# Mutations at a nanobody's interface with a DUF4143 domain-containing protein

The target was a DUF4143 domain-containing protein.

Target sequence: MGMNTESYINDLNSFGYLFEALCVHELKAYAMMYDGKVMHYRDGDGNEIDAVAEFPDGKWGAFEMKTGAHEIDEGARSLLKMDTKIRDQENGRPPEFLCVICGMTDAAYRRDDGVYVIPPTVLGP

Starting nanobody, numbered sequentially along the chain: QVQLVESGGGLVQAGGSLRLSCAASGSDIRYLVVGWYRQAPGKQREVVATSITEVDTLYADSVKGRFTISRDNDKNTVDLQMNNLKPEDTADYYCRAFRAGSSSPANDYWGQGTQVTVSS

Modelled complex:
């Protein structure tokens, strides 16, 4: 399989699924370095987050994967809603970080709302 | 220190309206999640409405269509407009603010509360 830059431009729907799979693969590799694990999040209310990473000390973080920069706000809003709902639960343990992984960003930064935005390359060793 | 001060509570007849205001100091609410909560006597505290961002809000099902949460970033306030009030809306109302993506209690702030009583 030879994924290259031209192919992701030509089919954004197909690229979106491949991009998410690559991000989850890199995230799993990163989490294993710290004895963590990655899973899909889905609650009983139908809320979904693309990936969460949970570590042995019980701390965890949540990730949304987006291919384009115009989707960053959507991803951040999904993460913020999840964080808010967990904090409203009696024994809820909020995440330690919220992160949008975006294929079209050049560098990592933190939004004013506290959500991180990172390129997929930051997940590497 | 961040402080939250609620105002606007009082006694109102059923069907009436009240506007609660939460004034923040010590931090810019633009970057916080701010919500209104209530606790009726003998019941657990429950969320009423939350302003997550400038455009995203959540409402409890029991208040949808009757209550509206709004931000005023210039005044550093978050208001709750309560219309068509019912006796079951009687409660202490609390403003809460927090910074998302942090488990630290230092980023979670509560006001002292304002009493709303809705009479028949």
């Amino acid at each position: 399989m030879g994924m290259n830059t031209e192919s992701y431009i030509n089919d954004l729907n197909s690229f979106g699924y491949l991009f998410e799979a690559l991000c989850v693969h890199e995230l799993k590799a990163y989490a294993m370095m710290y004895d963590g694990k990655v899973m899909h999040y889905r609650d009983g209310d139908g809320n979904e987050i693309d990936a969460v990473a949970e570590f042995p000390d019980g701390k965890w973080g949540a990730f949304e994967m987006k291919t384009g920069a115009h989707e960053i706000d959507e991803g951040a809003r999904s993460l913020l809603k999840m964080d808010t709902k967990i904090r409203d639960q009696e024994n809820g343990r909020p995440p330690e970080f919220l992160c949008v992984i975006c294929g079209m960003t050049d560098a990592a930064y933190r939004r004013d709302d506290g959500v991180y935005v990172i390129p997929p390359t930051v997940l590497g060793p | 220190q961040v402080q939250l001060v609620e105002s606007g509570g009082g006694l109102v007849q059923a069907g009436g309206s009240l506007r609660l205001s939460c004034a923040a100091s010590g931090s810019d609410i633009r970057y916080l999640v701010v919500g209104w909560y209530r606790q009726a006597p003998g019941k657990q505290r429950e969320v009423v409405a939350t302003s997550i961002t400038e455009v995203d809000t959540l409402y409890a099902d029991s208040v949808k269509g009757r209550f509206t949460i709004s931000r005023d970033n210039d005044k550093n306030t978050v208001d709750l407009q309560m219309n068509n009030l019912k006796p079951e809306d009687t409660a202490d109302y609390y403003c809460r603010a927090f910074r998302a993506g942090s488990s630290s209690p230092a980023n979670d702030y509560w006001g002292q509360g304002t009493q709303v009583t809705v009479s028949s």

All structures and binding effects described here were computed, not measured.

## CDR3 and its neighbouring loops

In round 1, predicted affinity fell after L58D, F98W, A100S and S103P. Binder Phe98 had rested against target Thr84 and Arg87, and binder Ser103 had hydrogen-bonded to target Glu96. The variant could not be placed reliably. Tryptophan may have crowded the target helix, or proline constrained CDR3. The starting nanobody remained the working design.

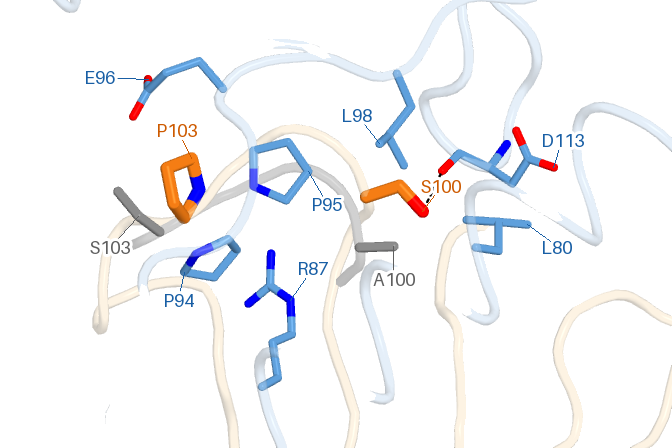
A100S and S103P near target Arg87, Pro94 and Glu96, with old side chains gray, new ones orange and target residues blue. Here and below, any dashes link polar atoms that lie close in one sampled model; only those that persist from model to model count as bonds in the text.

Round 2 paired Y31H with G101Y, which greatly weakened predicted affinity. Binder Tyr31 had lain against target Asp112, while binder Gly101 had made a backbone hydrogen bond to target Asp83. No dependable binding mode emerged, possibly because a large ring could not fit where glycine had approached so closely. Both mutations were dropped.

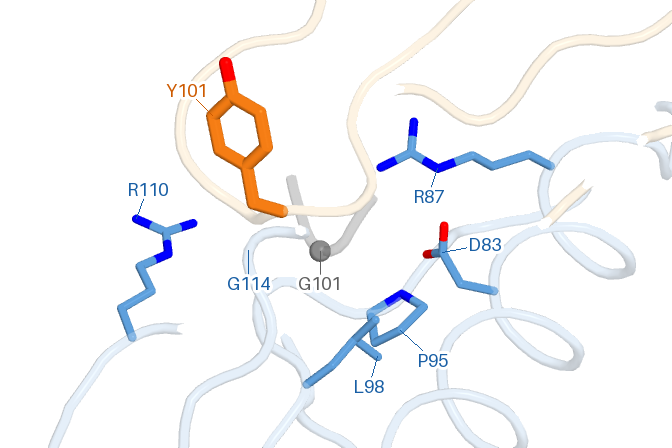
G101Y beside target Asp83, Arg87 and Leu98.

When edited by V33H, T50Q, A100Q and S103D in round 3, the binder was expected to bind far less strongly. Binder Thr50 had contacted target Thr84, whereas binder Val33 and Ala100 had only grazed the surface. The new arrangement was uncertain, but three larger side chains may have caused crowding, and aspartate may have repelled target Glu96. None was kept.

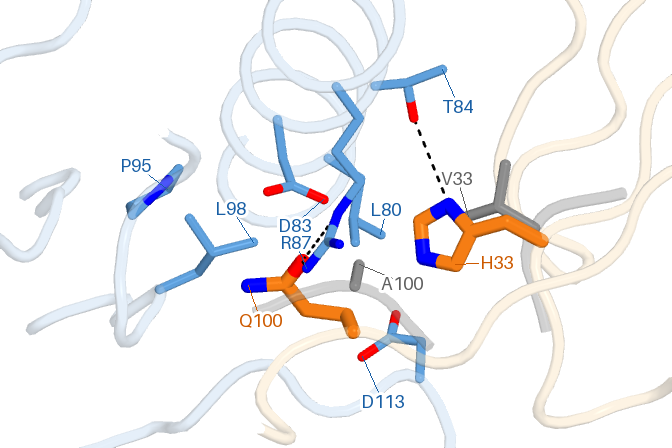
A100Q and V33H near target Leu80, Asp83 and Thr84.

In round 4, D56Q, R99Y, G101L and S102T made modelled binding much worse and were discarded. Glutamine removed the charge behind binder Asp56's salt bridge to target Arg77. The other three positions had formed backbone hydrogen bonds with target Asp83 or Arg87. Without a trustworthy model, the lost charge could not be distinguished from a disturbed loop.

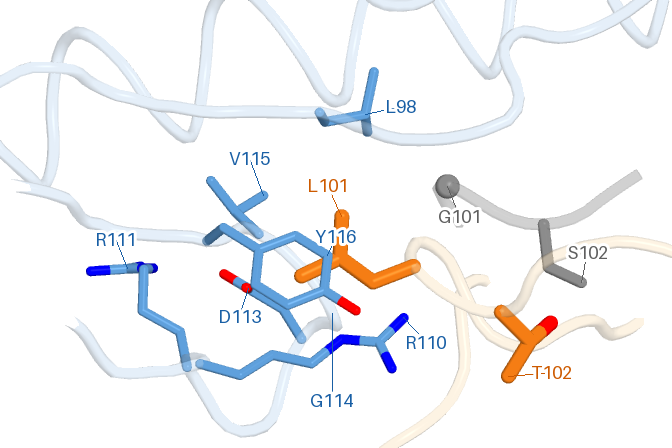
G101L and S102T, overlaid on the earlier pose, near target Leu98, Arg110 and Gly114.

## Contacts with target Arg77 and Asp112

Next to the working design, the round 5 variant, carrying Y31F, V33T, D56L and S103A, was predicted to bind far worse. It lacked the groups that had bonded to target Arg77 and Glu96, and its position on the target was unresolved. It was set aside.

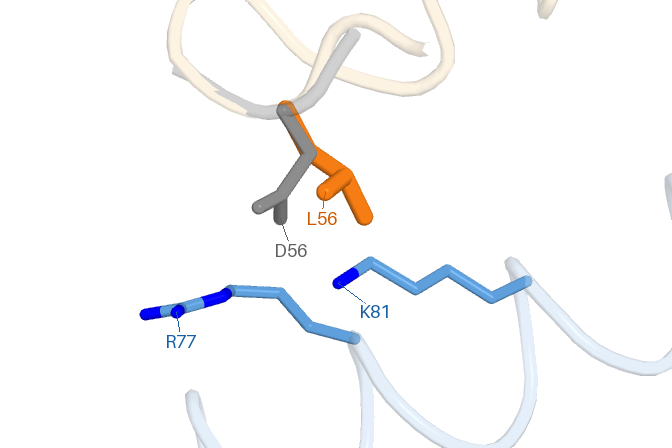
D56L, overlaid on the earlier pose, beside target Arg77 and Lys81.

Against the working design, round 6's variant with only Y31F and D56L lost heavily on computed affinity and was also dropped. V33T and S103A were therefore not needed for a large loss. Removing the salt bridge to target Arg77 was a plausible cause in this background, though no reliable structure supported it and the ring beside target Asp112 had also changed.

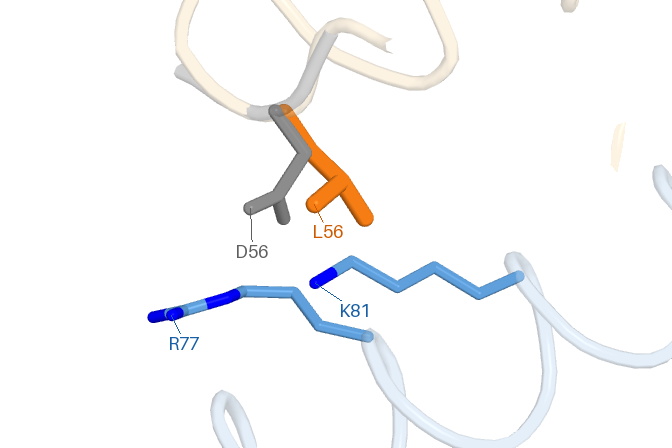
D56L with target Arg77 and Lys81, superimposed on the earlier pose.

## The target helix around Thr84 and Arg87

Predicted affinity improved after F98Y and R99E in round 7. Binder Tyr98 preserved the ring's contact with target Arg87 and hydrogen-bonded to target Thr84, where phenylalanine had only packed. Binder Glu99 retained the backbone bond to target Arg87 despite the charge reversal, and binder Leu58 gained contact with target Thr84. The added hydroxyl plausibly suited this polar surface, although neither mutation was tested alone. Both entered the working design.

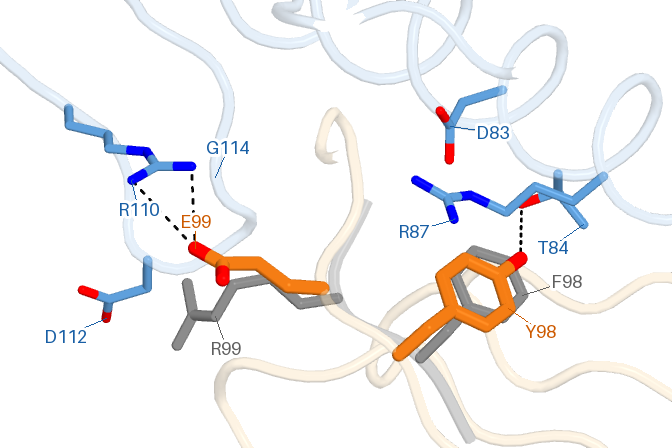
F98Y and R99E near target Thr84, Arg87 and Arg110.

Round 8 combined I52H, D56N, L58Y and R96D, which sharply weakened predicted affinity. Binder Ile52 had nestled against target Leu80, Lys81 and Thr84, while binder Asp56 and Arg96 had formed salt bridges with target Arg77 and Asp88, respectively. No convincing complex was obtained, perhaps because both bridges were removed and an acid introduced opposite target Asp88. The working design stayed unchanged.

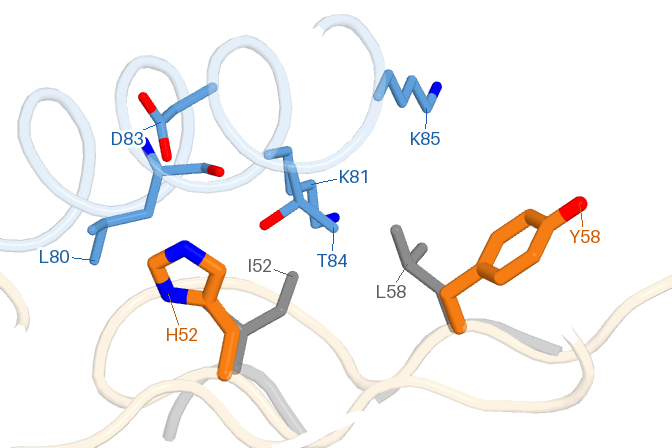
I52H and L58Y, overlaid on the earlier pose, near target Leu80, Lys81 and Thr84.

With I52M, D56E, Y98E and S102I in round 9, the binder was expected to bind much less strongly. Glutamate replaced the ring that had met target Thr84 and Arg87, and branched isoleucine may have disturbed the backbone bond at binder position 102. The variant had no well-defined placement and was not retained.

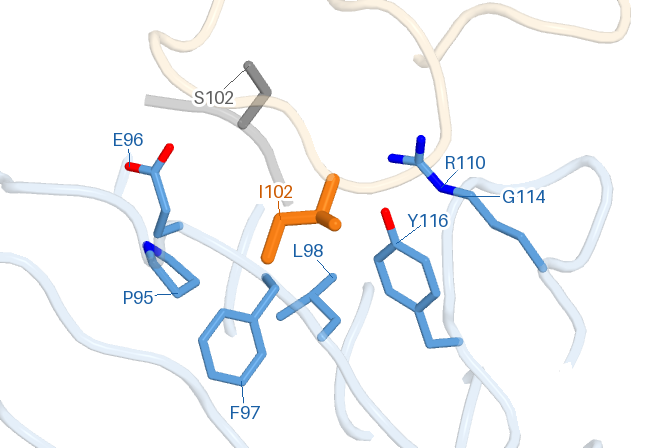
S102I, overlaid on the earlier pose, near target Pro95, Glu96 and Leu98.

In round 10, Y31H and Y98D made computed binding far worse and were rejected. The binder gave up tyrosines that had lain against target Asp112 and Arg87. The resulting geometry was uncertain, but a short acid probably could not replace the broad contact between a ring and arginine, despite its complementary charge.

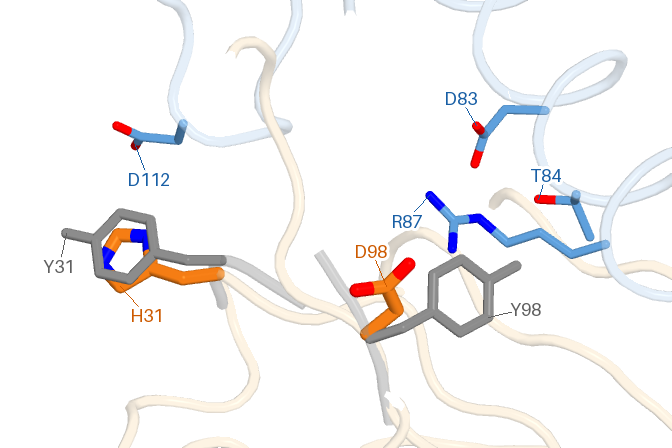
Y98D and Y31H, overlaid on the earlier pose, near target Thr84, Arg87 and Asp112.

## The surface around target Arg110 and Asp113

Compared with the working design, the E99W and A100L variant of round 11 was predicted to bind far worse. Binder Ala100 had lightly touched target Leu80, Asp83, Arg87, Leu98, Arg110 and Asp113, suggesting an enclosed space. Leucine may have overfilled it, or tryptophan disrupted the neighbouring backbone bond to target Arg87. The complex could not be modelled with confidence, and neither mutation was kept.

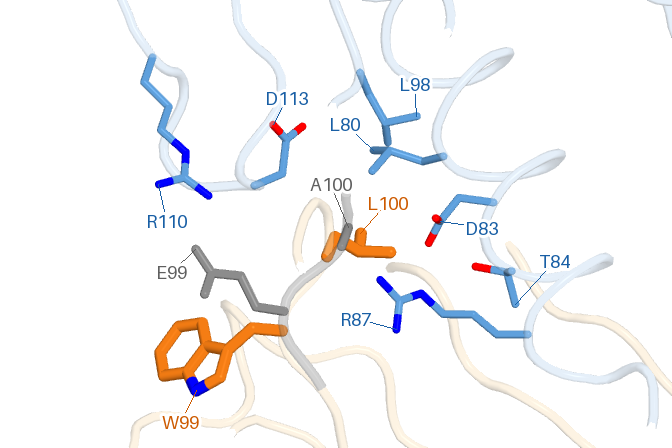
A100L and E99W near target Leu80, Arg87, Arg110 and Asp113.

Against the working design, round 12's variant with Y31F, E54D, E99R and S103A won on predicted affinity. Binder Phe31 still contacted target Asp112 without the hydroxyl, and binder position 54 still had no steady partner. Binder Ala103 gave up the hydrogen bond to target Glu96, while the restored Arg99 kept its backbone bond but approached the like-charged target Arg110.

These local changes did not explain the gain. New packing elsewhere may have contributed, as binder Thr53 met target Asp113 and binder Val55 met target Arg77 and Leu80. All four mutations were carried forward.

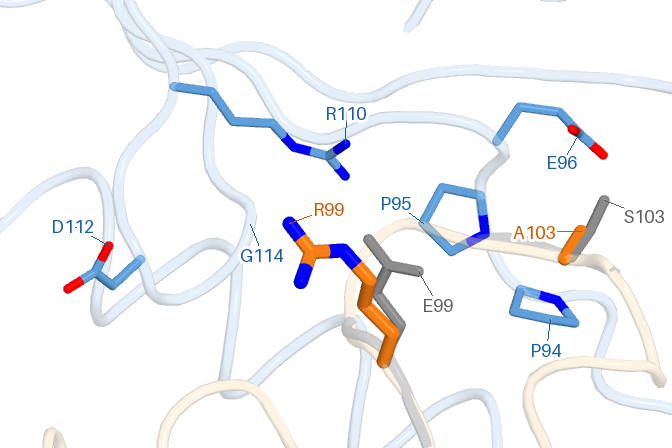
E99R and S103A near target Pro94, Glu96 and Arg110.

Predicted affinity dropped steeply after F31Y, T50R, Y98A and G101V in round 13. Alanine removed the ring beside target Arg87, while arginine and valine added bulk where small residues had met target Thr84 and Asp83. Any of these might explain why no reliable complex emerged, whereas tyrosine at binder position 31 had been tolerated before. The set was discarded.

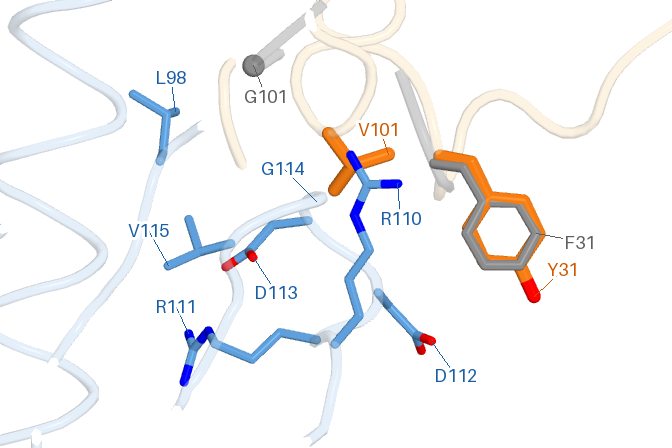
G101V and F31Y, overlaid on the earlier pose, near target Leu98, Arg110 and Asp112.

Round 14 introduced F31L, T53E, D56N and Y98L, which greatly weakened modelled affinity. The binder lost its rings against target Asp112 and Arg87 and its charge opposite target Arg77. Glutamate may also have been repelled by target Asp113, which binder Thr53 had touched. The variant's placement was unclear, and it was not adopted.

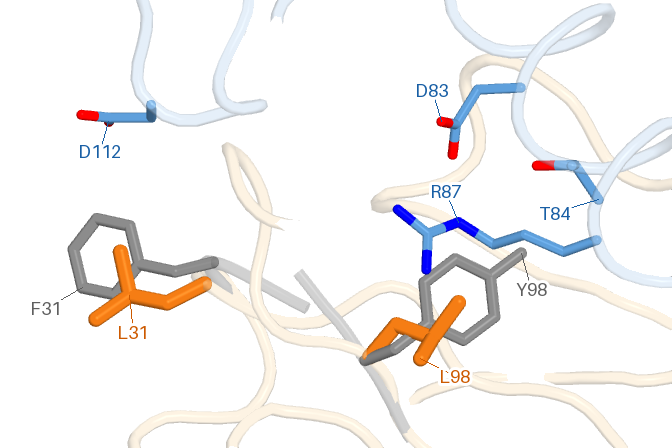
Y98L and F31L, overlaid on the earlier pose, near target Thr84, Arg87 and Asp112.

## CDR2 and the CDR3 tip

Given D56L and S102D in round 15, the binder was expected to bind far less strongly, so the working design stood. Leucine could not preserve the salt bridge to target Arg77, and aspartate added charge where binder Ser102 had made a backbone bond to target Arg87. No dependable structure showed which mattered.

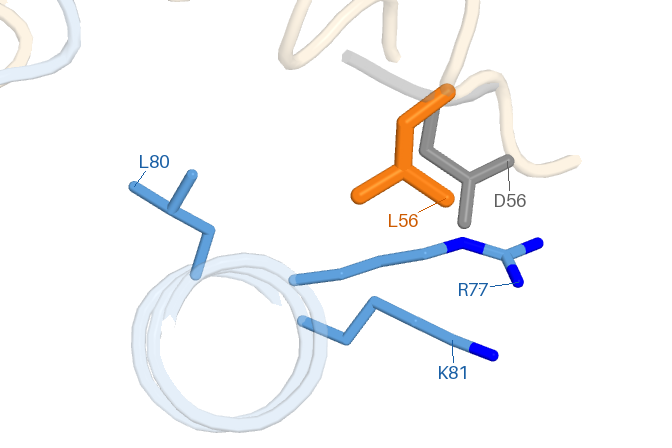
D56L, overlaid on the earlier pose, near target Arg77, Leu80 and Lys81.

In round 16, D56L, L58E, S102D and S104D made predicted binding better and were all retained. Binder Leu56 lay against target Arg77 and Lys81, whose long side chains offer nonpolar surface, and binder Asp102 kept the backbone bond to target Arg87. Binder Glu58 only brushed target Lys81, giving up leucine's packing against target Thr84 and Lys85. Binder position 104 remained without steady contact.

Elsewhere, binder Arg96 gained a hydrogen bond to the backbone of target Arg87, and binder Arg99 and Ala103 settled against target Arg110 and Pro94, respectively. Binder Ile52 lost its packing with target Lys81, as did binder Val55 with target Arg77 and Leu80. Only L58E and S104D separated this variant from round 15's, so one or both reversed the outcome. Longer-range attraction to the target's basic residues was possible, but the contacts did not establish it.

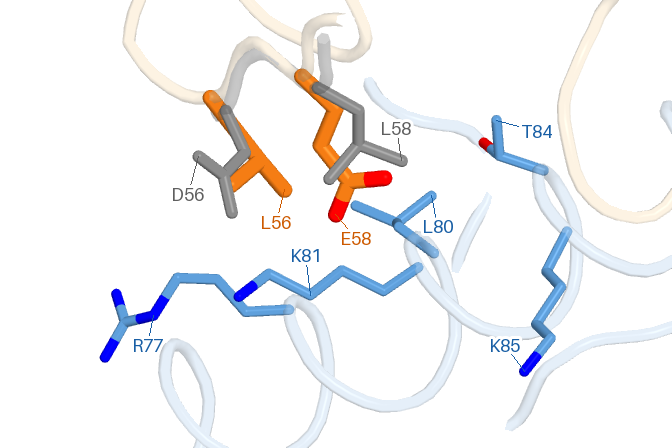
D56L and L58E near target Arg77, Lys81, Thr84 and Lys85.

## The interface as a whole

Round 16 gave the best design overall, predicted to bind far better than the start, with moderate confidence in its interface. It carried Y31F, E54D, D56L, L58E, F98Y, S102D, S103A and S104D.

Final sequence: QVQLVESGGGLVQAGGSLRLSCAASGSDIRFLVVGWYRQAPGKQREVVATSITDVLTEYADSVKGRFTISRDNDKNTVDLQMNNLKPEDTADYYCRAYRAGDADPANDYWGQGTQVTVSS

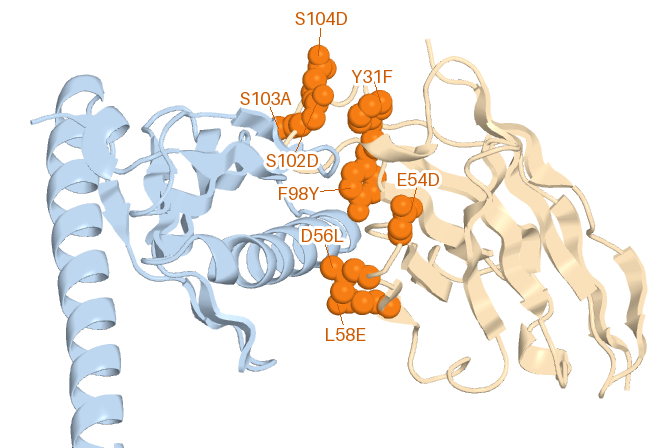
The final complex, with the target pale blue, the binder pale orange and side chains differing from the start as orange spheres.

The predictions favored a binder centred on the target helix from Arg77 to Asp88. An aromatic residue at binder position 98, tyrosine in the best designs, covered target Arg87. Binder Tyr37 and Arg96 supplied a hydrogen bond and positive charge to target Asp88, while compact Thr50 and hydrophobic Ile52 met the target's Leu80 and Thr84 patch. Phenylalanine or tyrosine at binder position 31 suited target Asp112, which also formed a salt bridge with binder Arg30 in the final model.

CDR3 positions 99 to 102 bonded through the backbone, and every favored design kept the small Ala100 and Gly101. Leucine could replace the binder's salt-bridging Asp56, but was favored only alongside Glu58 and Asp104. Although mutations were always tested in groups, the predictions argued against adding bulk at binder positions 50, 100 or 101, reversing the charge at 96, or removing the ring at 98.